# Side-chain requirements of a nanobody directed at SUMO3

The target is small ubiquitin-related modifier 3 (SUMO3).

Target sequence: MSEEKPKEGVKTENDHINLKVAGQDGSVVQFKIKRHTPLSKLMKAYCERQGLSMRQIRFRFDGQPINETDTPAQLEMEDEDTIDVFQQQTGGVPESSLAGHSF

Starting nanobody, numbered sequentially along its chain: QVQLVESGGGMVQPGGSLRLSCAASGFTEEPLYMSWVRRAPGKGPEWVSVIWGDPEIMSYADSVEGRFTISRDNAKNTLYLQMNSLKPEDTALYYCARLVETPGGGVDYWGQGTQVTVSS

Predicted starting complex, target first:
């Protein structure tokens, strides 16, 4: 019979990890989140805390965009990992007046 | 009908610990979006910690990170703040608050506050 370790129910009852959200201004906000919680919840919480709109910023982990349904587990995040926040680059030049092409 | 009642404050020496409790009653739905806010002498209110949702997400002010832990017992409708390694600058009136989930909505219910005093 193969070795069977106790299931996750034997670990601590609180399976949270600490994630840092680093802004371009050098600010860091730390969140505790369960590894299976969608990161969209963390992104919303960050925007609420900072008074920002999700439309104004982007979130990246290891240089990769974070998708709405990604979880820390799926991205293999570990305790104390950092999520980077960048200002959404909209250009500020209305392309409709220049070429009529969509962005 | 809606009440938030804080308890557990007191006097403690630097380096000590306290656990604050906030009993929530009269809510028709579980209060999943809760916060601890403190007001130190001569200062305005400061967010200490926030807990959102289920599964819960937590965040802390930089000044308390690593020392304070927010938690909640949904079966008892009770919010907790475990405060370790207390410093004189943690001296304040600590409020329990229920937050409106709408961005920028602020606090819709406050407790009366519980005093924490850290001095040698």
């Amino acid at each position: 019979m193969s070795e069977e370790k106790p299931k996750e129910g034997v670990k601590t009852e609180n399976d949270h990890i600490n994630l840092k959200v680093a802004g371009q201004d050098g600010s860091v906000v730390q969140f505790k989140i369960k590894r299976h919680t969608p990161l969209s919840k963390l992104m919303k919480a960050y925007c609420e805390r900072q008074g920002l709109s999700m439309r104004q910023i982007r979130f990246r982990f290891d240089g990769q965009p974070i998708n709405e349904t990604d979880t820390p587990a799926q991205l293999e995040m570990e305790d104390e990992d950092t999520i980077d926040v960048f200002q959404q680059q909209t250009g500020g030049v209305p392309e409709s007046s220049l070429a009529g092409h969509s962005f | 009908q809606v009440q938030l009642v804080e308890s557990g404050g007191g006097m403690v020496q630097p380096g000590g610990s306290l656990r604050l409790s906030c009993a929530a009653s009269g809510f028709t739905e579980e209060p999943l979006y809760m916060s601890w806010v403190r007001r130190a002498p001569g200062k305005g209110p400061e967010w200490v910690s926030v807990i959102w949702g289920d599964p819960e997400i937590m965040s802390y002010a930089d000044s308390v990170e690593g020392r304070f832990t927010i938690s909640r017992d949904n079966a008892k409708n009770t919010l907790y703040l475990q405060m370790n390694s207390l410093k004189p600058e943690d001296t304040a009136l600590y409020y329990c608050a229920r937050l409106v989930e709408t961005p920028g909505g602020g606090v819709d219910y406050w407790g009366q506050g519980t005093q924490v005093t850290v001095s040698s």

All structures and effects on binding described here are computed, and none has been tested by experiment.

## CDR2 and the target's helix and strand

Following mutation of binder Asp54 to Ser, the complex is predicted to show impaired binding. In the parent, meaning the best design so far, this CDR2 aspartate only grazes target Lys41. The mutant cannot be placed reliably on the target. Losing a negative charge near the lysine may matter, but so faint a contact does not fully explain the result, and Asp54 is kept.

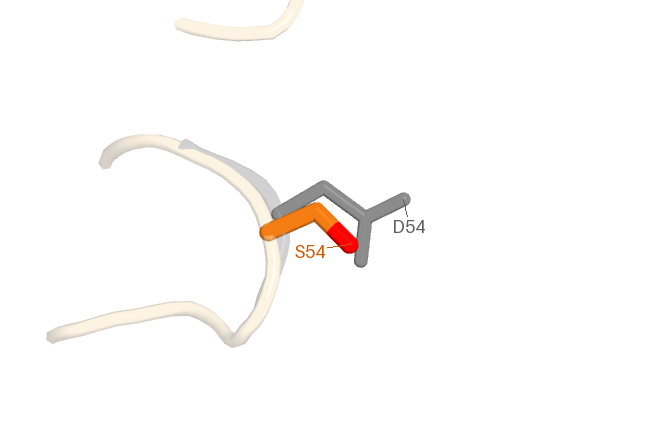
Binder Asp54 to Ser on the parent's pose, with the old side chain gray and the new one orange; target residues, blue in other close-ups, are too distant to be drawn. In every panel, a dashed line is a polar contact in that particular model; only those that persist from model to model count as bonds in the text.

Binder Ile57 to Gln together with Glu101 to His gives weaker computed binding. Ile57 of CDR2 nestles among target Phe31, Ile33, Thr37, Lys41 and Leu42, where a strand meets the helix, whereas Glu101 of CDR3 merely brushes target Glu48. No dependable arrangement emerges for the mutant. A polar amide in a largely hydrophobic groove is the likelier cause, although the two mutations are not separated. The parent stands.

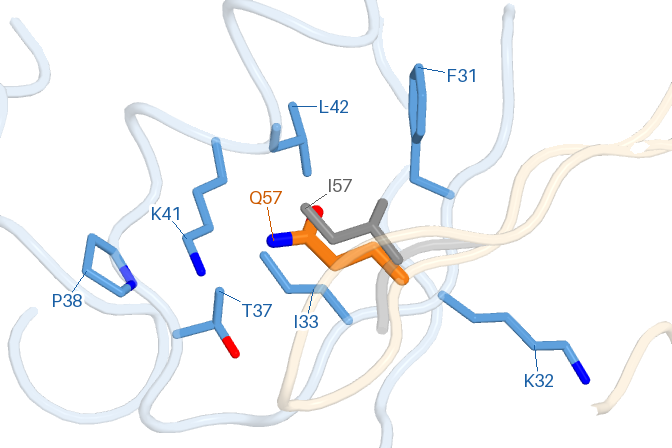
Binder Ile57 to Gln on the parent's pose, with target Phe31, Ile33, Thr37, Lys41 and Leu42.

Changing binder Tyr33 to Trp and Ser59 to Arg loosens the predicted hold on the target. Tyr33 of CDR1 has only marginal contact with target Glu48. Ser59 of CDR2 is more involved, lying against target Phe31 and hydrogen bonding to the Gln30 backbone and to Arg49. A long cation could disrupt these bonds and repel Arg49, but the mutant's placement is uncertain and the tryptophan may share the blame. Neither mutation is retained.

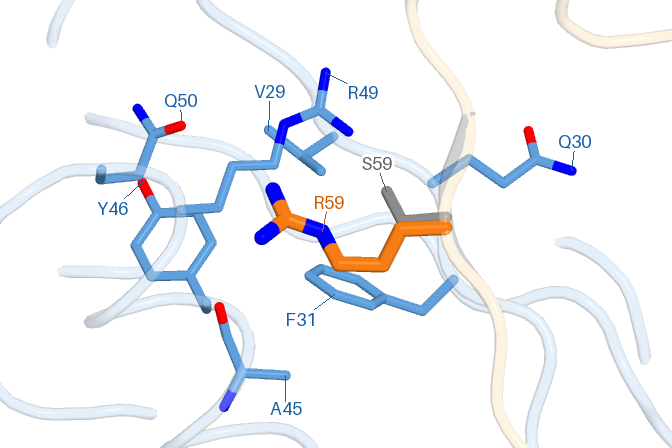
Binder Ser59 to Arg on the parent's pose, with target residues including Gln30, Phe31 and Arg49.

## Charged residues along the target's helix

When binder Gly106 is mutated to Lys, binding is expected to strengthen. Neither residue at this CDR3 position touches the target consistently, and binder Tyr60 loses its packing against target Lys32, so the contacts do not explain the gain. This mutant becomes the parent.

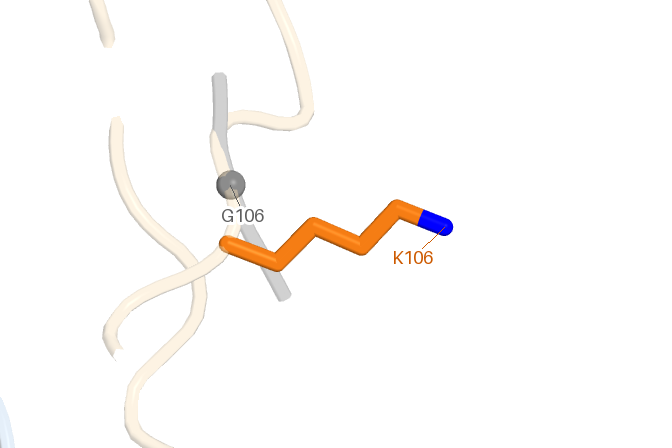
Binder Gly106 to Lys, with no target residue near enough to be drawn.

Following mutation of binder Asp54 to Glu, modelled binding is essentially unchanged. The glancing contact with target Lys41 becomes a hydrogen bond from the binder's backbone. Set beside the serine mutant, this suggests that negative charge matters more here than side-chain length. The parent keeps its aspartate.

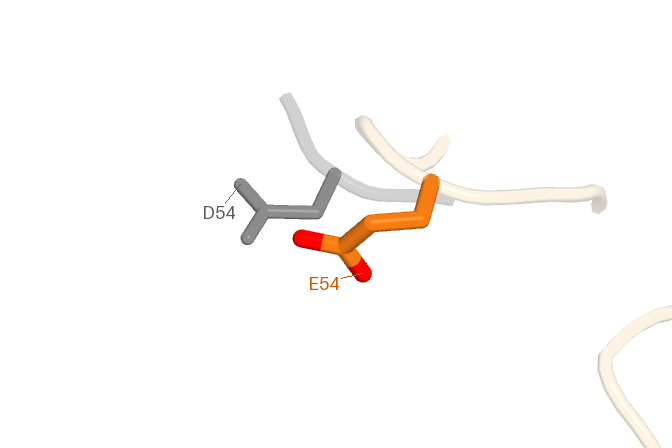
Binder Asp54 to Glu, with no target residue within drawing range.

Tighter binding is computed for binder Leu32 to Asp combined with Asp108 to Glu. Leu32 of CDR1 has no lasting target contact, but Asp32 forms a salt bridge with target Lys44, despite lying near the like-charged Glu48. Position 108 in CDR3 makes no steady contact either way. Elsewhere, binder Lys106 now pairs with target Glu48, the backbone of binder Glu56 bonds to target His16, and binder Tyr60 again meets target Lys32. The contacts point to Asp32, though this mutant alone cannot apportion the gain. Both mutations pass into the new parent.

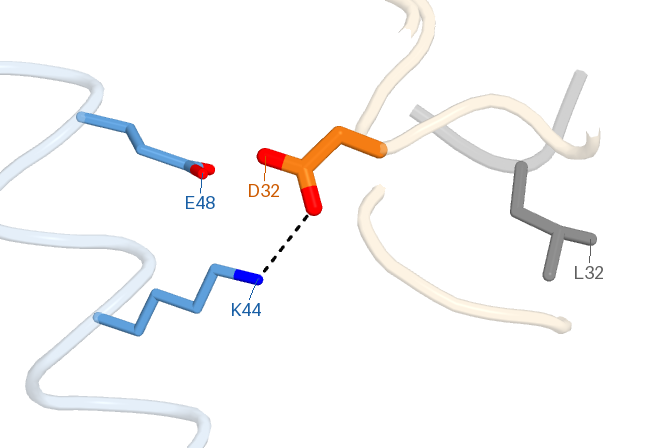
Binder Leu32 to Asp beside target Lys44 and Glu48, with the old binder laid onto the new pose.

Changing binder Asp32 to Leu, with Glu108 left in place, makes the predicted hold far looser. The salt bridge to target Lys44 disappears, as does that between binder Lys106 and target Glu48. This mutant isolates position 32 and indicates that Glu108 cannot sustain the preceding gain by itself. Asp32 stays.

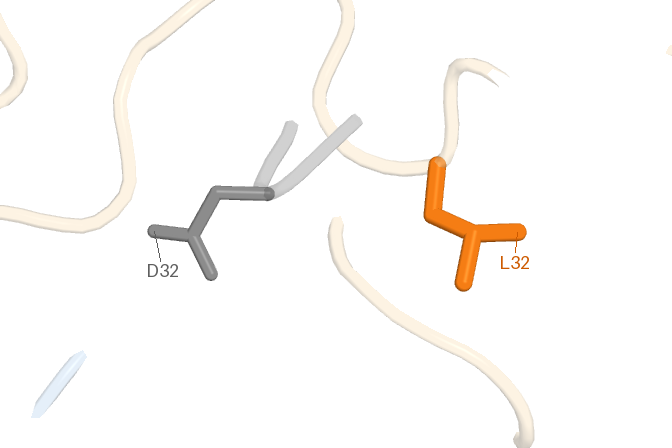
Binder Asp32 to Leu, with the old binder laid onto the new pose and no target residue close enough to show.

## The CDR2 core and the neighbouring CDR1

When binder Met58 is mutated to Ala, modelled binding weakens sharply. Met58 of CDR2 rests against target His16 and Lys32 and forms a backbone-to-backbone hydrogen bond with the latter. Alanine could in principle keep that bond, yet the mutant has no reliable placement. The packing of a larger side chain therefore seems necessary to support the backbone pairing, and Met58 is kept.

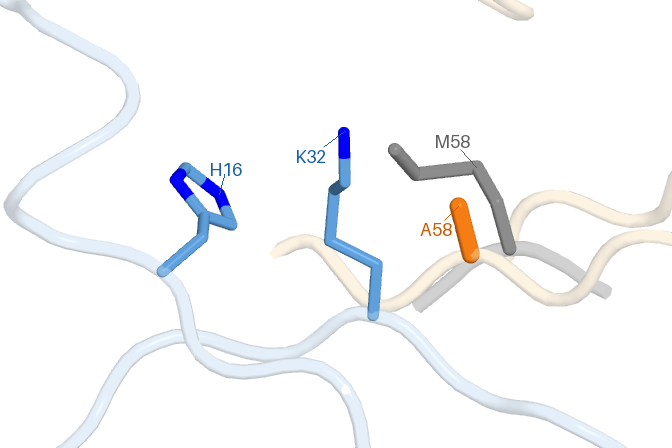
Binder Met58 to Ala, with target His16 and Lys32.

Following mutation of binder Asp32 to His, the complex shows greatly impaired binding in the prediction. The largely neutral histidine does not replace the salt bridge to target Lys44, and the nanobody shifts. Binder Gly104 gains a backbone-to-backbone bond with target Glu48, but binder Lys106 loses its bridge to that residue and binder Glu56 its bond to target His16. The new bond apparently cannot compensate, and the parent is unchanged.

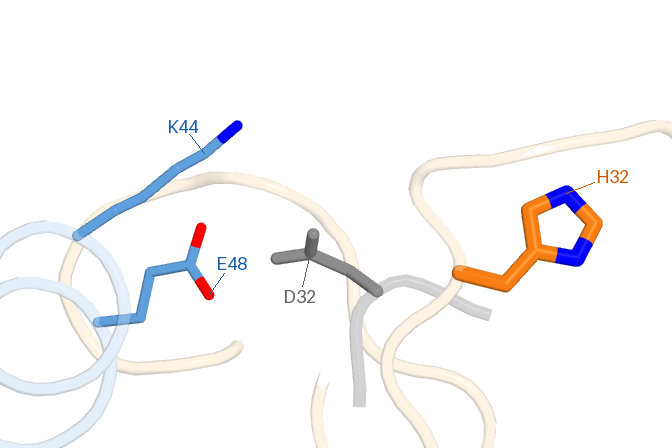
Binder Asp32 to His, with target Lys44 and Glu48.

Much weaker binding is computed for binder Ile57 to Gln with Glu101 to Ala. In this parent Glu101 only skims target Lys44, while Ile57 still fills the groove between strand and helix. The mutant cannot be positioned with confidence and is set aside. Gln57 has now fared poorly with different partners at position 101, which implicates lost hydrophobic packing, although both mutants also remove Glu101.

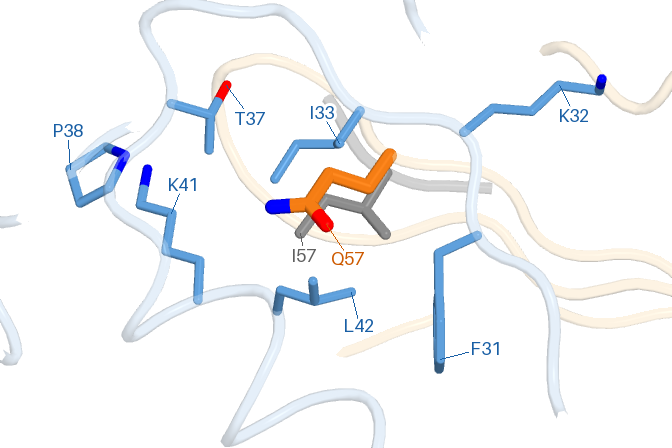
Binder Ile57 to Gln laid onto the parent's pose, among target Phe31, Ile33, Thr37, Lys41 and Leu42.

Changing binder Trp52 to Lys and Met58 to Val greatly loosens the expected hold. Trp52 of CDR2 covers target Phe31 and Ala45 and hydrogen bonds to Glu48. Lysine lacks its broad ring, and the short, branched valine may not reach across target His16 and Lys32 as methionine does. Either loss could explain why no trustworthy complex is obtained, and neither mutation is carried forward.

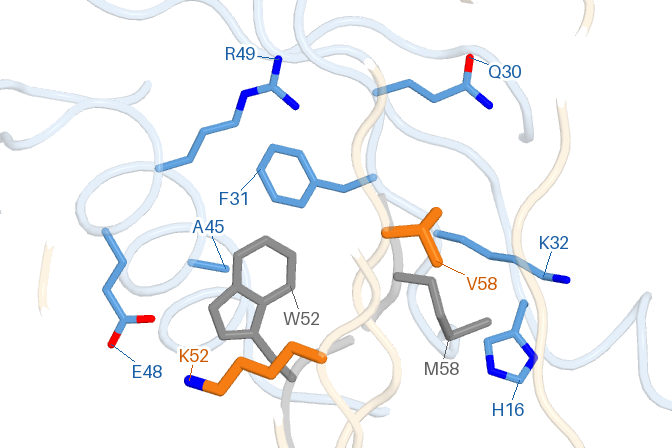
Binder Trp52 to Lys and Met58 to Val, with target residues including His16, Phe31, Lys32, Ala45 and Glu48.

When binder Asp32 is mutated to Arg, binding is predicted to weaken severely. Arginine finds no stable partner, as might be expected of a cation replacing an acid paired with target Lys44. Binder Glu56, Tyr60 and Lys106 also lose their respective interactions with target His16, Lys32 and Glu48. Since leucine and histidine are very costly too, the missing carboxylate is a better common explanation than repulsion alone. The parent is retained.

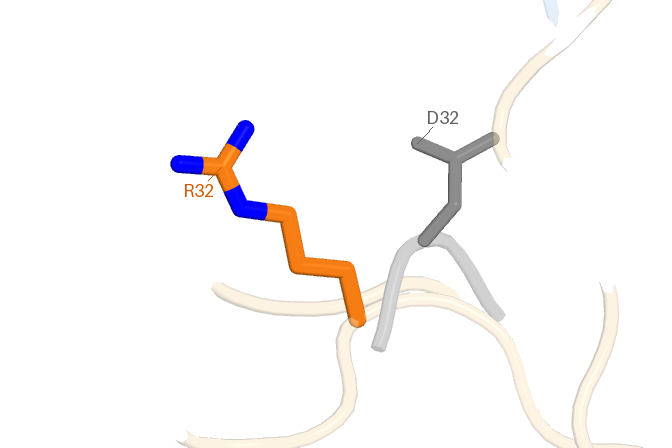
Binder Asp32 to Arg, with the old binder laid onto the new pose and no target residue in range.

Following mutation of binder Asp32 to Leu and Met58 to Phe, modelled binding is impaired. Leucine again forfeits the bridge to target Lys44, and binder framework residue Glu65 loses its hydrogen bond to target Gln30. Phe58, however, preserves the packing against target His16 and Lys32 as well as the backbone bond. The penalty is milder than for Leu32 alone, suggesting that phenylalanine is tolerated and may even help. Neither mutation is adopted.

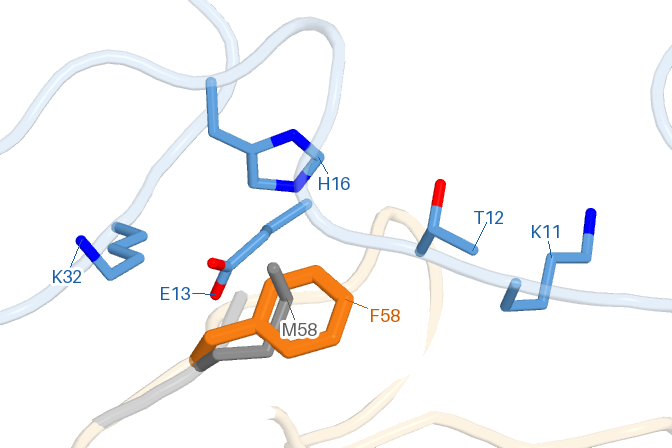
Binder Met58 to Phe near target Lys11, Thr12, Glu13, His16 and Lys32, with the old binder laid onto the new pose.

Binder Trp52 to Asp gives far weaker computed binding. The aspartate trades the ring's contacts with target Phe31, Ala45 and Glu48 for a salt bridge to Lys41, and the nanobody moves. Binder Tyr33 and Glu56 gain hydrogen bonds to the backbones of target Lys41 and Lys34 respectively, and binder Leu99 meets target Glu48, while binder Ile57 no longer lies against Lys41. These additions seem a poor substitute for buried aromatic surface, and Trp52 stays.

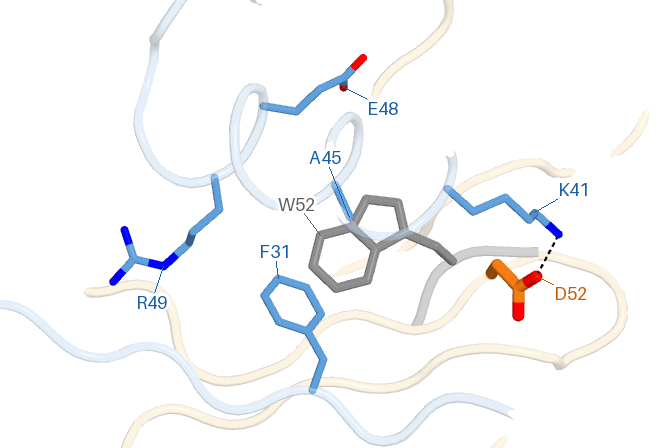
Binder Trp52 to Asp, with target Phe31, Lys41, Ala45, Glu48 and Arg49.

Changing binder Asp32 to Ile and Glu101 to Ser leaves the predicted hold looser. Neither new residue engages the target, so target Lys44 loses both its salt bridge and its faint contact with Glu101. Binder Trp52 also gives up its packing against target Phe31 and its bond to Glu48, and binder Glu56 its bond to target His16. This fits a preference for aspartate at position 32, though the serine's share is unknown. The parent stands.

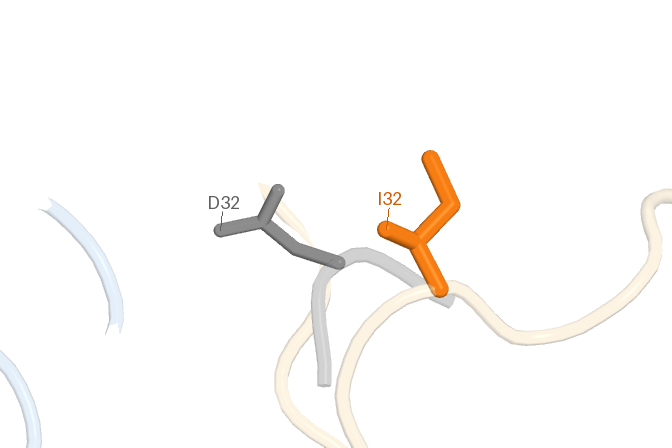
Binder Asp32 to Ile, with the old binder laid onto the new pose and no target residue near enough to show.

## CDR2 along the target's strand

When binder Pro55 is mutated to Asn, binding is expected to strengthen greatly. Pro55 touches target Lys34 in the starting design but has no persistent contact in the parent. The backbone of Asn55 hydrogen bonds to target His16, taking over that role from binder Glu56, which now pairs backbone to backbone with target Lys34 and forms a salt bridge with Lys41. Proline restricts the backbone and lacks an amide hydrogen, so its removal plausibly lets the loop settle against the strand. This mutant becomes the parent.

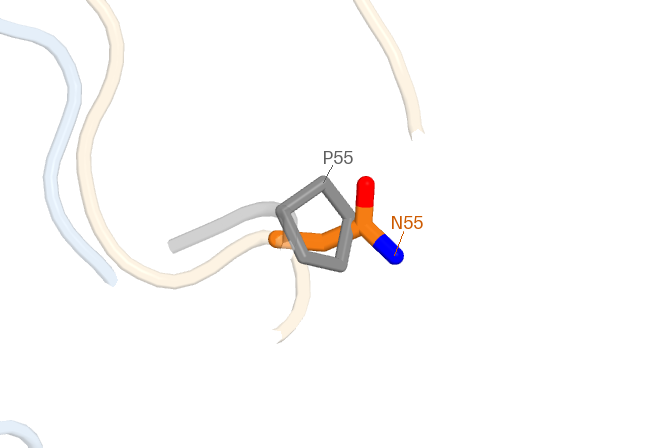
Binder Pro55 to Asn, with no target residue close enough to be drawn.

Following mutation of binder Ile57 to Trp, predicted binding is severely impaired. Isoleucine fits among target Phe31, Ile33, Thr37, Lys41 and Leu42, whereas the tryptophan mutant has no convincing bound arrangement. Hydrophobicity alone thus appears insufficient, probably because the indole is too large for the groove. Ile57 is kept.

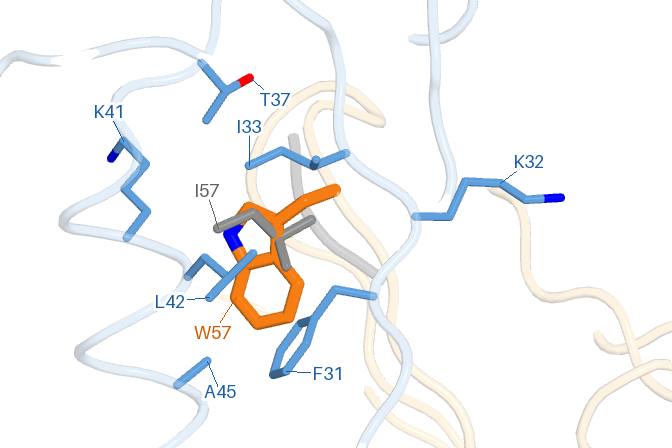
Binder Ile57 to Trp, with target residues including Phe31, Ile33, Thr37, Lys41 and Leu42.

Binding is computed to be about the same for binder Glu56 to Asp. The shorter acid keeps the backbone bond with target Lys34 and the salt bridge with Lys41, and adds a salt bridge to Lys34. The extra pairing brings no evident benefit, perhaps because the cost of desolvating the charges offsets it. The parent retains Glu56.

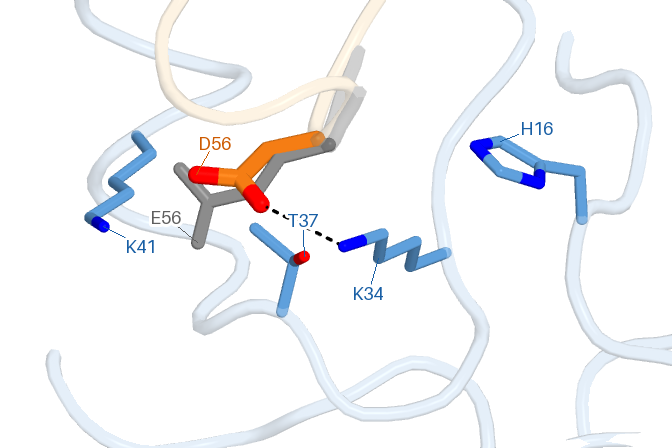
Binder Glu56 to Asp, with target His16, Lys34, Thr37 and Lys41.

Changing binder Tyr33 to His and Ser59 to Thr leaves the modelled hold neither tighter nor looser. Tyr33 lies against target Phe103 in this parent, whereas His33 only brushes target Glu48. Thr59 keeps the bond to the target's Gln30 backbone and the contact with Phe31, but not the bond to Arg49. The lost contacts seem dispensable, unless the two mutations offset each other. The parent is unchanged.

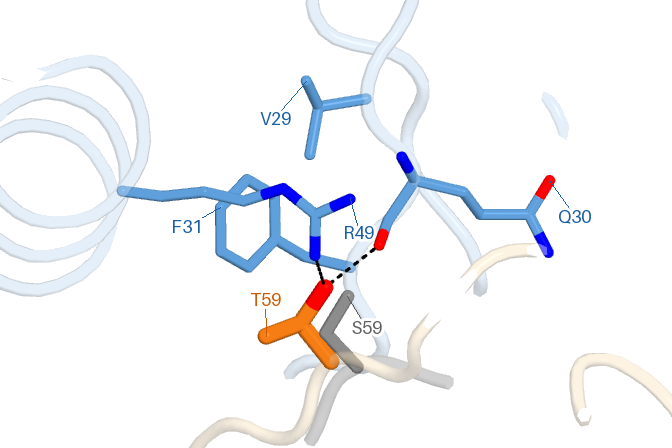
Binder Ser59 to Thr, with target Val29, Gln30, Phe31 and Arg49.

## The interface as a whole

The best design carries Leu32 to Asp, Pro55 to Asn, Gly106 to Lys and Asp108 to Glu. It is predicted to bind far better than the starting nanobody, and its interface is modelled with confidence.

Final sequence: QVQLVESGGGMVQPGGSLRLSCAASGFTEEPDYMSWVRRAPGKGPEWVSVIWGDNEIMSYADSVEGRFTISRDNAKNTLYLQMNSLKPEDTALYYCARLVETPGGKVEYWGQGTQVTVSS

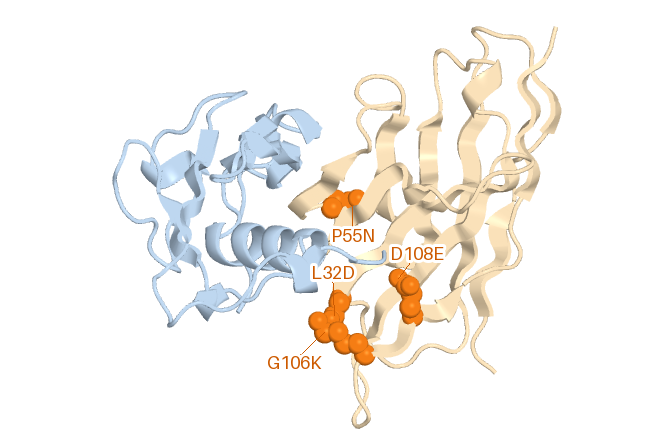
The final complex, with the target pale blue, the binder pale orange and the side chains that differ from the start as orange spheres.

The predictions favor an interface carried by CDR2. Binder position 52 suits an aromatic ring over target Phe31 and Ala45, and position 57 a medium-sized aliphatic side chain in the groove between strand and helix. Position 58 calls for enough bulk, as in methionine or possibly phenylalanine, to cover target His16 and Lys32. Around this core, the models favor asparagine over proline at binder position 55, and accept either acid at 54 and 56 and a small hydroxyl residue at 59. Binder Tyr33, Trp47 and Val50 add packing against target Phe103, while binder Tyr60 and Glu65 meet the strand.

At the helix, the predictions favor aspartate at binder position 32 and lysine at 106, which pairs with target Glu48. Every mutant that replaces Asp32 fares worse, although its bridge to target Lys44 is absent from the final model, so its role may be more broadly electrostatic. Glu108 has no demonstrated benefit of its own. The predictions argue against a charge at binder position 52, serine at 54, a very large residue at 57 and a small one at 58. On the weaker evidence of paired mutations, they also disfavor glutamine at 57 and arginine at 59.